# Reading a Designed Interface, One Mutant at a Time

The target is a nucleotidyltransferase family protein from an unclassified *Endozoicomonas*, possibly one domain of it. The binder is a minibinder of 82 residues.

Target sequence: MPKLTMNELREYRVSIIRIVESYHCSNPGVFGSLARNGYIDEGNDIDILVESTDQTTLFDIGNIECDLKDLLNIPVDVVARESIYEPYRKQIEQDIRVL

Starting design: MTVIEHIVDVLFKEINKIPGEPINEAPVRQIRIDARVYGLSKEEYAEVLLQFIEKVKKSEFKGSEENRENAIRAAEEELKKL

Computed backbone of the complex, before any changes:
């Protein structure tokens, strides 16, 4: 049985956006295996892409990860769009799914 | 530039944005996430940690010397686990 589906994640949309915006980020999207497959299994992390600003710090990113982990009870990796290694940008952005 | 150099450069800029805050394990957490996202080998992951340590040691670090030492220690501890 999958640990989480994309549809189940979307039920948390309002809470996820609220958390992201409380830490100087915006526009959360899903990428990685959850976005590609529509679900994740045991041992997979949720991959969330956010938009950041000059005010966003490493602690903001870490706090989003921690608060989302607490909300969802699944490890969450957060990546700032502005920090993506450019050769990988198209690949990551092609996978993105809207919450 | 390489993905390794990119990870180190971005991270060093980020820790310099918060010079008064204890950074401890936060850089290693970010390196671990990037390693997974970009599919780095164990050897590439170790290389990121090594280059990060060298960057923190040799560059004009805006944080306290305690923060410099803590960042280095956290990265060295992660290397030992490899």
């Amino acid at each position: 049985m999958p640990k989480l589906t994309m549809n189940e994640l979307r039920e948390y949309r309002v809470s996820i956006i609220r958390i992201v915006e409380s830490y100087h980020c915006s526009n959360p999207g899903v990428f990685g295996s959850l976005a590609r497959n529509g679900y994740i299994d045991e041992g997979n992390d949720i991959d969330i892409l956010v938009e950041s600003t000059d005010q966003t710090t490493l602690f903001d990113i870490g706090n989003i990860e921690c608060d989302l982990k607490d909300l969802l009870n699944i490890p969450v990796d957060v990546v700032a769009r502005e920090s993506i290694y450019e050769p990988y940008r198209k690949q990551i952005e092609q996978d993105i799914r809207v919450l | 530039m390489t993905v390794i150099e990119h990870i180190v450069d971005v991270l060093f800029k980020e820790i310099n944005k918060i010079p008064g805050e204890p950074i401890n394990e936060a850089p290693v957490r970010q390196i671990r996430i990037d390693a997974r996202v970009y599919g780095l080998s164990k050897e590439e992951y170790a290389e990121v940690l090594l280059q990060f340590i060298e960057k923190v040691k040799k560059s004009e670090f805006k944080g306290s010397e305690e923060n410099r030492e803590n960042a280095i220690r956290a990265a060295e501890e992660e290397l030992k686990k490899l």

Each effect below comes from comparing computed interfaces in predicted structures; nothing here was measured, and whether any of these designs binds is unknown.

In the starting model, the binder's first two helices and the loop between them carry the contacts. Met1, Val3, His6 and Tyr38 gather around the target's Tyr85, on a loop, and Tyr38 also reaches Tyr88 on the helix that follows. Leu11, Ala26 and Gln30 pack on the target's Leu58, while Ile18 and Glu21 meet its neighbor Phe59. Lys17 hydrogen-bonds to the backbone of Asp54 and Thr56. On helix 2, Arg29 pairs with the target's Glu65, and Arg36 with Asp47 and Asp77. Ile33 packs on Asp77 and Val37 on Phe31.

This design is the first template. A mutant replaces the template only if it is predicted to be better.

## 1. Alanine in place of His6, methionine in place of Leu11

Both changes fall on helix 1. What does the pair do to the template?

The double mutant is predicted to leave the stability of the complex about the same, so the template stays. His6 hydrogen-bonds to the backbone of the target's Ser83 and Tyr85 and packs on Tyr85; Ala6 keeps only the packing. Met11 still packs on Leu58, as Leu11 did. Elsewhere, Arg29 gains a salt bridge with Asp77 and a hydrogen bond to the backbone of Val76, and Gln30 gains one to Glu65. These gains may offset the lost hydrogen bonds, but the pair cannot show what either change does alone.

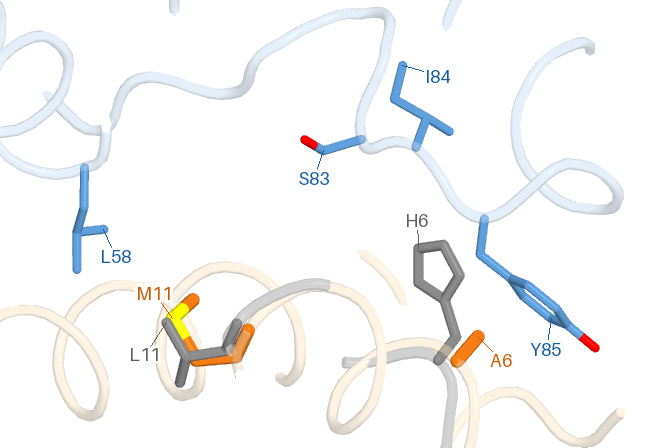
Alanine in place of His6 and methionine in place of Leu11, with the target's Leu58, Ser83, Ile84 and Tyr85; the old side chains are gray, the new ones orange and the target's residues blue. These views use one predicted model apiece and draw its polar contacts as dashes; the text goes by what most predictions agree on, which may be fewer bonds.

## 2. Arginine in place of Glu21

Glu21 sits in the loop between helices 1 and 2. Does reversing its charge matter?

Hardly: the mutant is predicted neither to stabilize nor to destabilize the complex appreciably, and the template is unchanged. Glu21 packs on the target's Phe59, and so does Arg21. Phe59 carries no charge, which may be why the sign of the charge opposite it makes little difference.

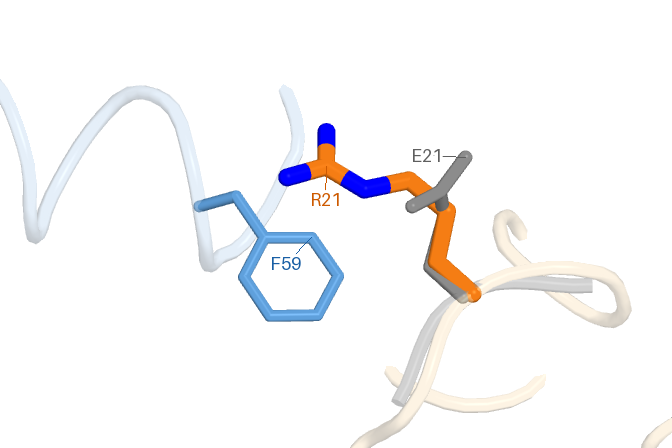
Arginine in place of Glu21, with the target's Phe59.

## 3. Phenylalanine in place of His6 and of Pro22

One change is on helix 1, the other in the loop after it. Can two aromatic side chains improve the fit?

No; this mutant is predicted to destabilize the complex strongly, and the template stays. Phe6 touches more of the target than His6 did, packing on Ser83, Ile84 and Tyr85, but it gives up the hydrogen bonds to the backbone of Ser83 and Tyr85. Position 22 makes only slight contact with Phe59 either way. The contacts do not settle the cause, and the two changes are not separated.

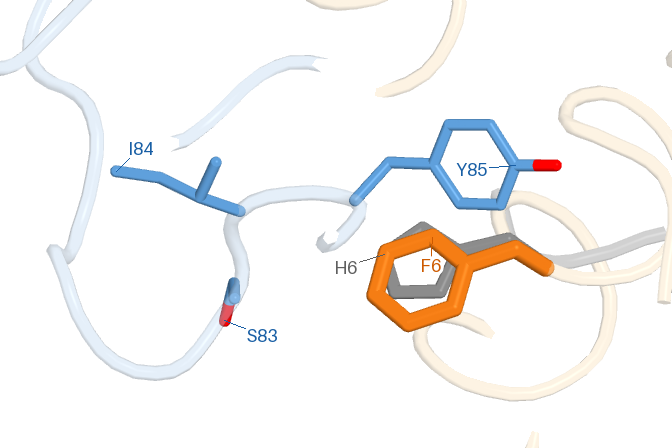
Phenylalanine in place of His6, with the target's Ser83, Ile84 and Tyr85.

## 4. Glutamine in place of Leu11, arginine in place of Leu50

Leu11 is on helix 1 and Leu50 on helix 3. What follows when both greasy residues become polar?

The double mutant is predicted to stabilize the complex, and it becomes the new template, carrying both changes forward. Leu11 packs on the target's Leu58, whereas Gln11 only grazes it. Gln30 also stops packing on Leu58 and hydrogen-bonds to Glu65 instead. Position 50 has no steady contact with the target before or after. The new polar contact may help, but credit cannot be divided between the two changes.

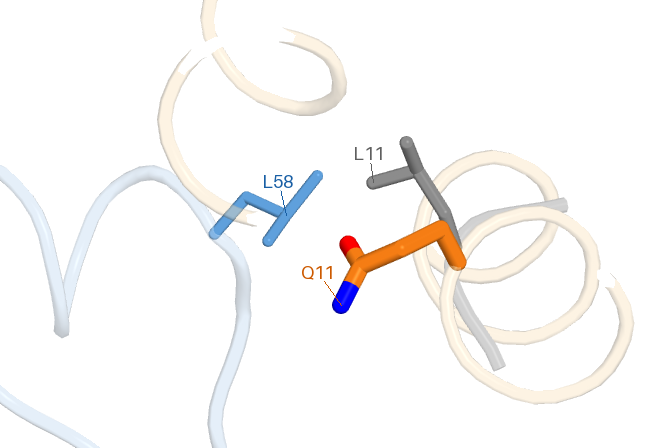
Glutamine in place of Leu11, with the target's Leu58.

## 5. Glutamine in place of His6

Glutamine is polar, like histidine, but not aromatic. Is it an adequate stand-in on helix 1?

Far from it: the mutant is predicted to destabilize the complex by a large margin, so the template holds. Yet Gln6 still packs on the target's Tyr85 and still hydrogen-bonds to backbone, now that of Ser83 and Ile84 rather than Ser83 and Tyr85. So similar a set of contacts does not explain so large a loss.

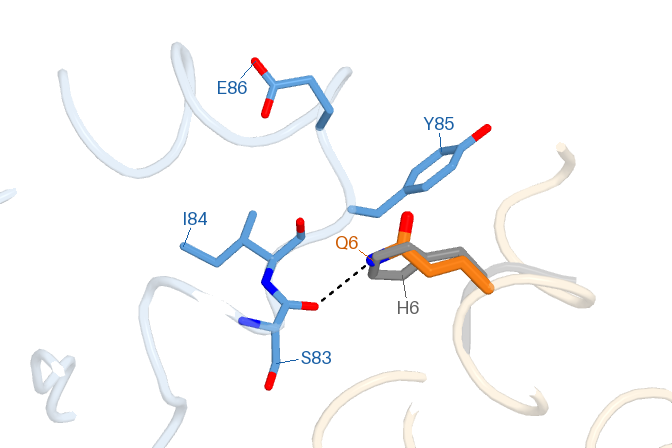
Glutamine in place of His6, with the target's Ser83, Ile84, Tyr85 and Glu86.

## 6. Methionine in place of Asp34

Asp34 lies on helix 2 and has no steady contact with the target. What if a long nonpolar side chain takes its place?

This mutant is predicted to stabilize the complex and becomes the new template. Met34 packs on the target's Val79. Nearby, Val3 now packs on Tyr88, Val37 on Ile92, and Gln30 hydrogen-bonds to the backbone of Val78. In exchange, Val3 loses its backbone hydrogen bond to Tyr85, and His6 loses its hydrogen bonds to the backbone of Ser83 and Tyr85. A likely reason for the gain is that a nonpolar side chain suits Val79 better than a charged one.

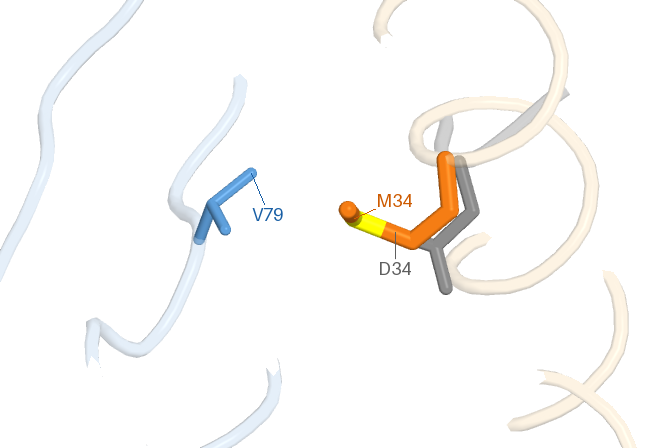
Methionine in place of Asp34, with the target's Val79.

## 7. Isoleucine in place of Glu14, serine in place of Ile15

These neighbors sit near the end of helix 1. How does the template take the swap?

Poorly: the double mutant is predicted to destabilize the complex, and the template is kept. Ile14 packs on the target's Leu58 just as Glu14 does, and position 15 makes only marginal contact with Leu58 in both versions. Pro22 even gains packing on Phe59. The contacts offer no explanation, and the two changes cannot be told apart.

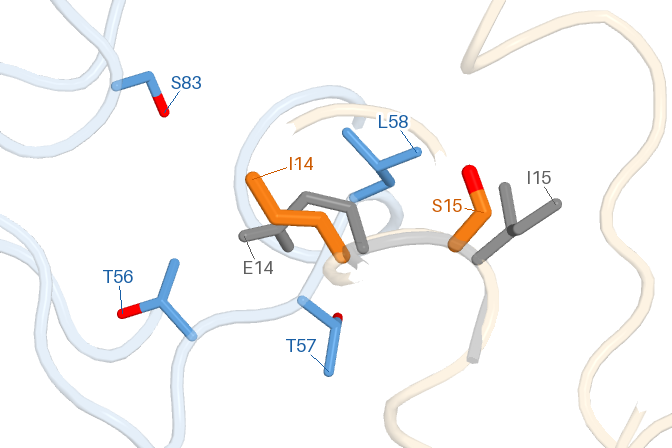
Isoleucine in place of Glu14 and serine in place of Ile15, with the target's Thr56, Thr57, Leu58 and Ser83.

## 8. Tyrosine in place of His6

In the current template, His6 packs on the target's Tyr85 without the hydrogen bonds it had at the start. Does tyrosine do more here?

It is predicted to make no real difference to the stability of the complex, so the template stands. Tyr6 gains contacts, hydrogen-bonding to the backbone of Ser83 and Ile84 and packing on Ser83, Ile84 and Tyr85. Extra contacts, it seems, do not guarantee a better prediction at this position.

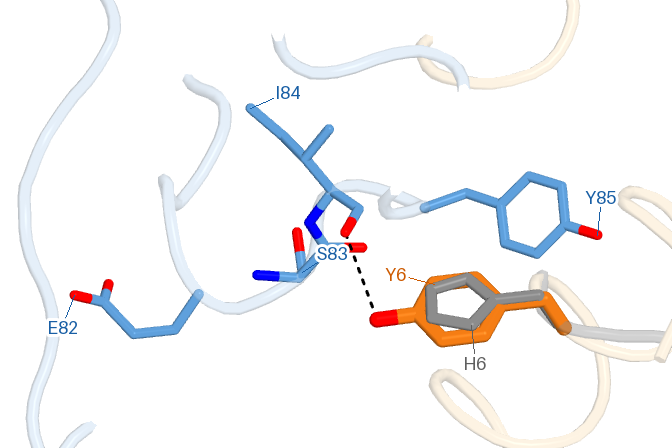
Tyrosine in place of His6, with the target's Glu82, Ser83, Ile84 and Tyr85.

## 9. Histidine in place of Arg29

Arg29, on helix 2, faces an acidic part of the target. How much depends on it?

Less than its contacts suggest, since the mutant is predicted to be about as stable as the template, which is retained. Arg29 forms salt bridges with the target's Glu65 and Asp77 and hydrogen-bonds to the backbone of Val76. His29 keeps one hydrogen bond, to Glu65, while Gln30 loses its own to the same residue. Perhaps the other contacts here are enough to hold the interface together.

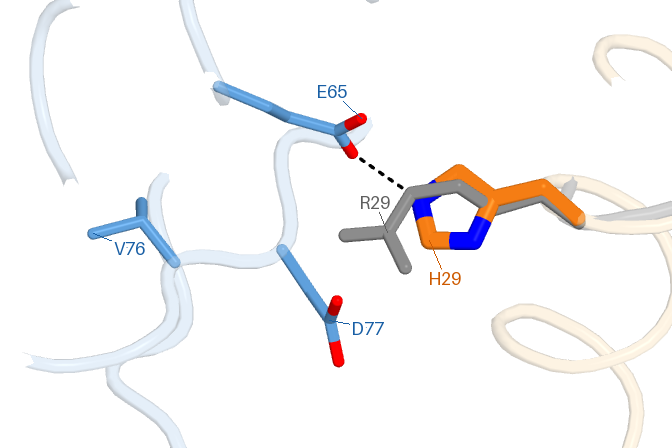
Histidine in place of Arg29, with the target's Glu65, Val76 and Asp77.

## 10. Phenylalanine in place of Ala26

Ala26 is a small residue near the start of helix 2. Is there something to gain from a large aromatic ring?

Apparently not, though nothing is lost either: the complex is predicted to be neither stabilized nor destabilized, and the template remains. Ala26 packs on the target's Leu58, whereas Phe26 packs on Phe59. Ile18 meanwhile loses its packing on Thr57. One nonpolar contact replaces another, which may be why the effects balance.

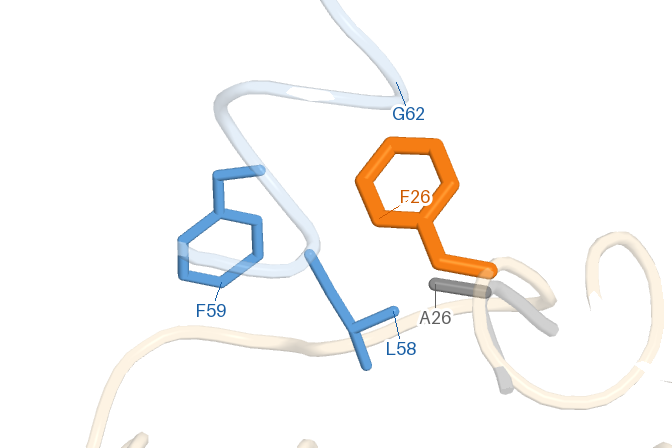
Phenylalanine in place of Ala26, with the target's Leu58, Phe59 and Gly62.

## 11. Phenylalanine in place of Met34

Position 34 now holds methionine. Would an aromatic side chain serve better?

The mutant is predicted to match the template, without stabilizing the complex further, so methionine stays. Met34 packs on the target's Val79; Phe34 does too, and adds Ser83. Both side chains are large and nonpolar, which probably explains why they are interchangeable.

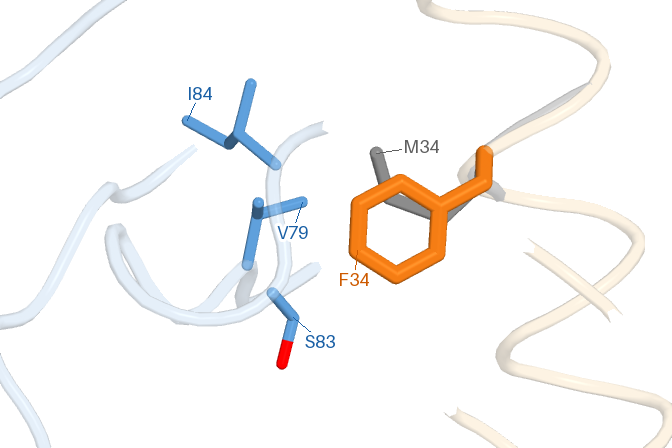
Phenylalanine in place of Met34, with the target's Val79, Ser83 and Ile84.

## 12. Arginine in place of Lys17, serine in place of Met34

Lys17 closes helix 1, and Met34 is on helix 2. What comes of changing both?

The double mutant is predicted to destabilize the complex, and the template is kept. Arg17 retains the hydrogen bond to the backbone of the target's Thr56 and adds one to Asp54. Ser34, by contrast, has no steady contact, so the packing on Val79 disappears. Val3 and Tyr38 also lose packing on Tyr88 and Ile92 respectively, although Val3 and His6 regain hydrogen bonds around Ser83 and Tyr85. The small, polar serine is the likelier culprit, but the pair does not prove it.

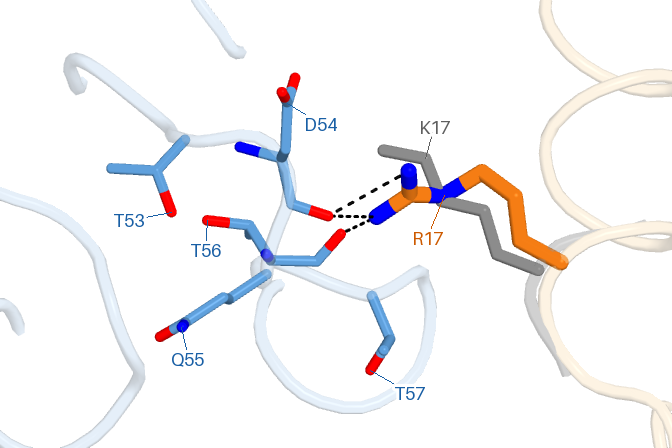
Arginine in place of Lys17, with the target's Thr53, Asp54, Gln55, Thr56 and Thr57.

## 13. Arginine in place of Pro22, glutamate in place of Arg29

Here the loop gains a positive charge while helix 2 exchanges one for a negative charge. Does the acidic part of the target object?

Surprisingly little: the mutant is predicted to leave stability about the same, and the template does not change. Glu29 loses Arg29's salt bridges and sits close to the target's Glu65 and Asp77, which carry the same charge. Arg22, like Pro22, makes only slight contact with Phe59. However, the binder's Arg32 gains a salt bridge with Asp77, which may compensate in part.

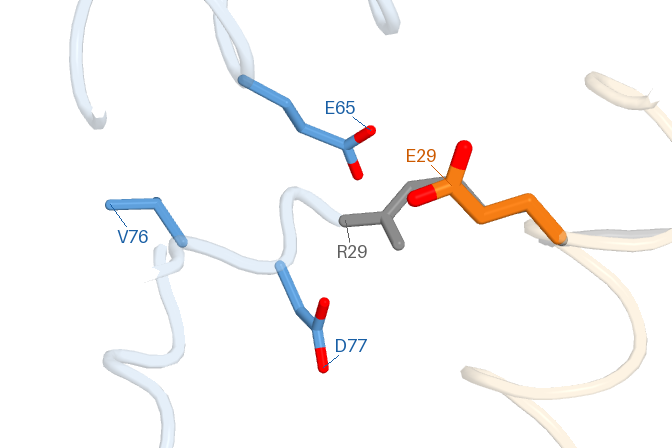
Glutamate in place of Arg29, with the target's Glu65, Val76 and Asp77.

## 14. Glutamate in place of Arg36, methionine in place of Tyr38

Both residues lie on helix 2. What happens when the charge at 36 is reversed and the aromatic ring at 38 is removed?

The complex is predicted to be strongly destabilized, and the template stays. Arg36 pairs with the target's Asp47 and Asp77, whereas Glu36 brings a like charge close to Asp77. Met38 still packs on Tyr85 and Tyr88 and adds Ile84, but it loses Tyr38's hydrogen bond to the backbone of Tyr85 and its packing on Ile92. Met34 also leaves Val79. Charge repulsion is a plausible contributor, though the share of each change is unknown.

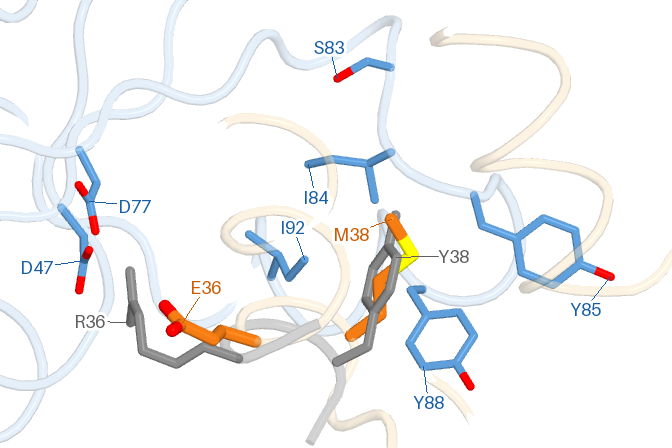
Glutamate in place of Arg36 and methionine in place of Tyr38, with the target's Asp47, Asp77, Ser83, Ile84, Tyr85, Tyr88 and Ile92.

## 15. Lysine in place of Glu21, methionine in place of Tyr38

Methionine appears at position 38 again, now beside a charge reversal in the loop. Does the complex tolerate this pairing?

It does not; the mutant is predicted to destabilize the complex, and the template is retained. Lys21 packs on the target's Phe59, as Glu21 does. Met38 again gives up the hydrogen bond to the backbone of Tyr85 and the packing on Ile92. Ala26 and Val37 lose contacts with Leu58 and Ile92, while His6 gains several around Tyr85. Since arginine at 21 made little difference in the first template, suspicion falls on losing the polar, aromatic tyrosine, but this remains an inference.

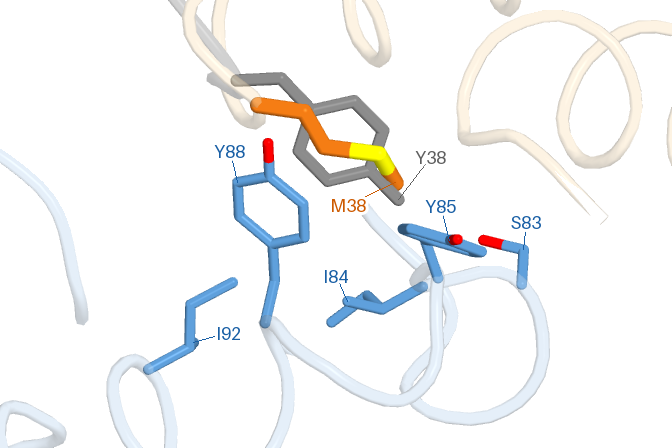
Methionine in place of Tyr38, with the target's Ser83, Ile84, Tyr85, Tyr88 and Ile92.

## 16. Leucine in place of Ile18

Ile18 is in the loop just after helix 1. Does the shape of this nonpolar side chain matter?

Not noticeably, as the mutant is predicted to be on a par with the template, which stays in place. Leu18 packs on the target's Thr57, Leu58 and Phe59, exactly as Ile18 does. The two side chains are equal in size and both nonpolar, which fits the unchanged result.

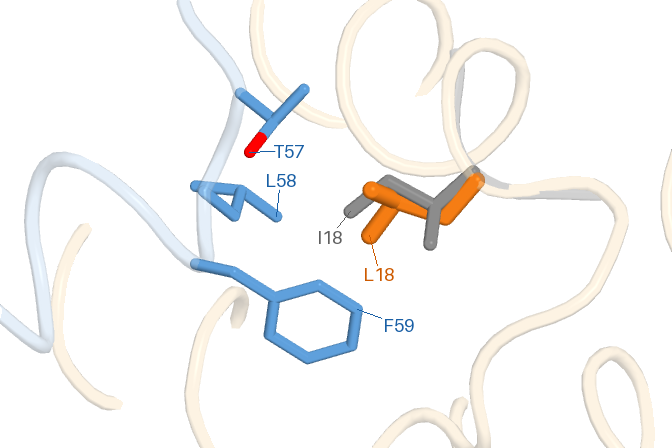
Leucine in place of Ile18, with the target's Thr57, Leu58 and Phe59.

## 17. Methionine in place of His6

Helix 1 is tested at position 6 with a flexible, nonpolar side chain. Can it replace histidine?

It cannot, according to the model: the mutant is predicted to destabilize the complex severely, and the template stands. Met6 still packs on the target's Tyr85, as His6 does. Elsewhere, Gln30 loses its hydrogen bond to Glu65 and Tyr38 its packing on Ile92. Those losses may contribute, but they hardly seem enough to account for the size of the effect.

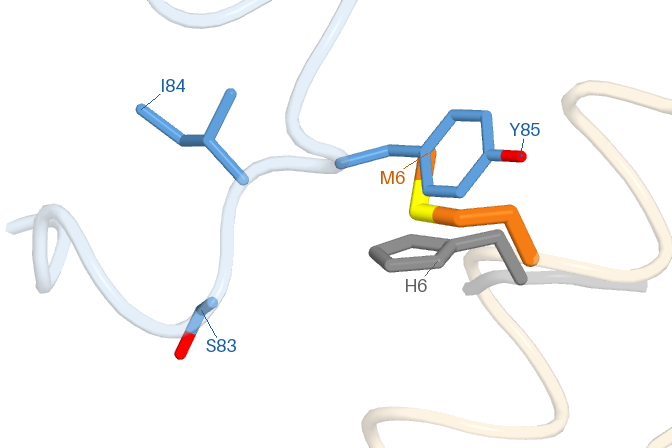
Methionine in place of His6, with the target's Ser83, Ile84 and Tyr85.

## The best design and what the target wants

The best design carries three changes from the start: glutamine in place of Leu11, arginine in place of Leu50 and methionine in place of Asp34. Together they are predicted to stabilize the complex by a large margin over the starting design.

Best design: MTVIEHIVDVQFKEINKIPGEPINEAPVRQIRIMARVYGLSKEEYAEVLRQFIEKVKKSEFKGSEENRENAIRAAEEELKKL

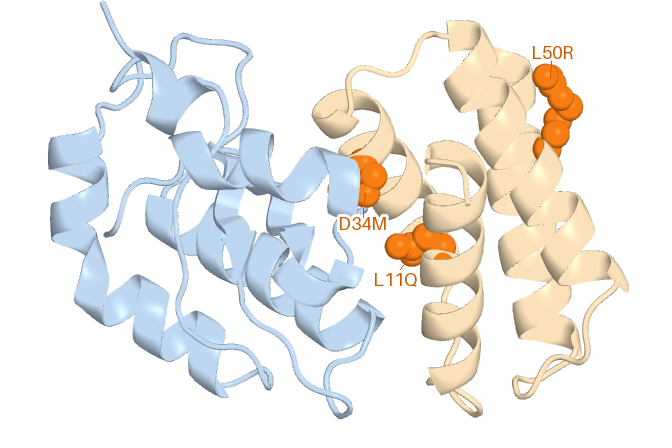
The whole final complex, with the target pale blue, the binder pale orange and the side chains that differ from the start shown as orange spheres.

The clearest preference is at position 34, opposite the target's Val79. The predictions favor a large nonpolar side chain there: methionine improves on aspartate, and phenylalanine does as well as methionine. Serine looks unfavorable, though it was tried only alongside another change.

Around the target's Tyr85, Tyr88 and Ile92, they favor keeping tyrosine at 38, since both mutants with methionine there fare worse, each with a second change. Position 6 is sensitive but harder to read. Histidine and tyrosine serve about equally, and alanine passes in a pair; glutamine and methionine are best avoided, and probably phenylalanine. Contacts alone do not explain this pattern.

Facing the acidic Asp47 and Asp77, arginine at 36 is the sensible choice, and a negative charge there is a risk, although its effect was never isolated. Position 29 is more forgiving: histidine is tolerated, as is glutamate when paired with arginine at 22.

Near Leu58 and Phe59, the predictions allow some freedom. Leucine or isoleucine suits 18, alanine or phenylalanine suits 26, and position 21 accepts arginine as well as glutamate. Leucine at 11 is not essential, as glutamine there belongs to an improved pair. Glu14 and Ile15 are better left together, because changing both is unfavorable for reasons the contacts do not reveal.

The broader lesson is to match nonpolar side chains to Val79 and positive charge to the aspartates, to keep Tyr38, and not to judge a change by its number of contacts alone.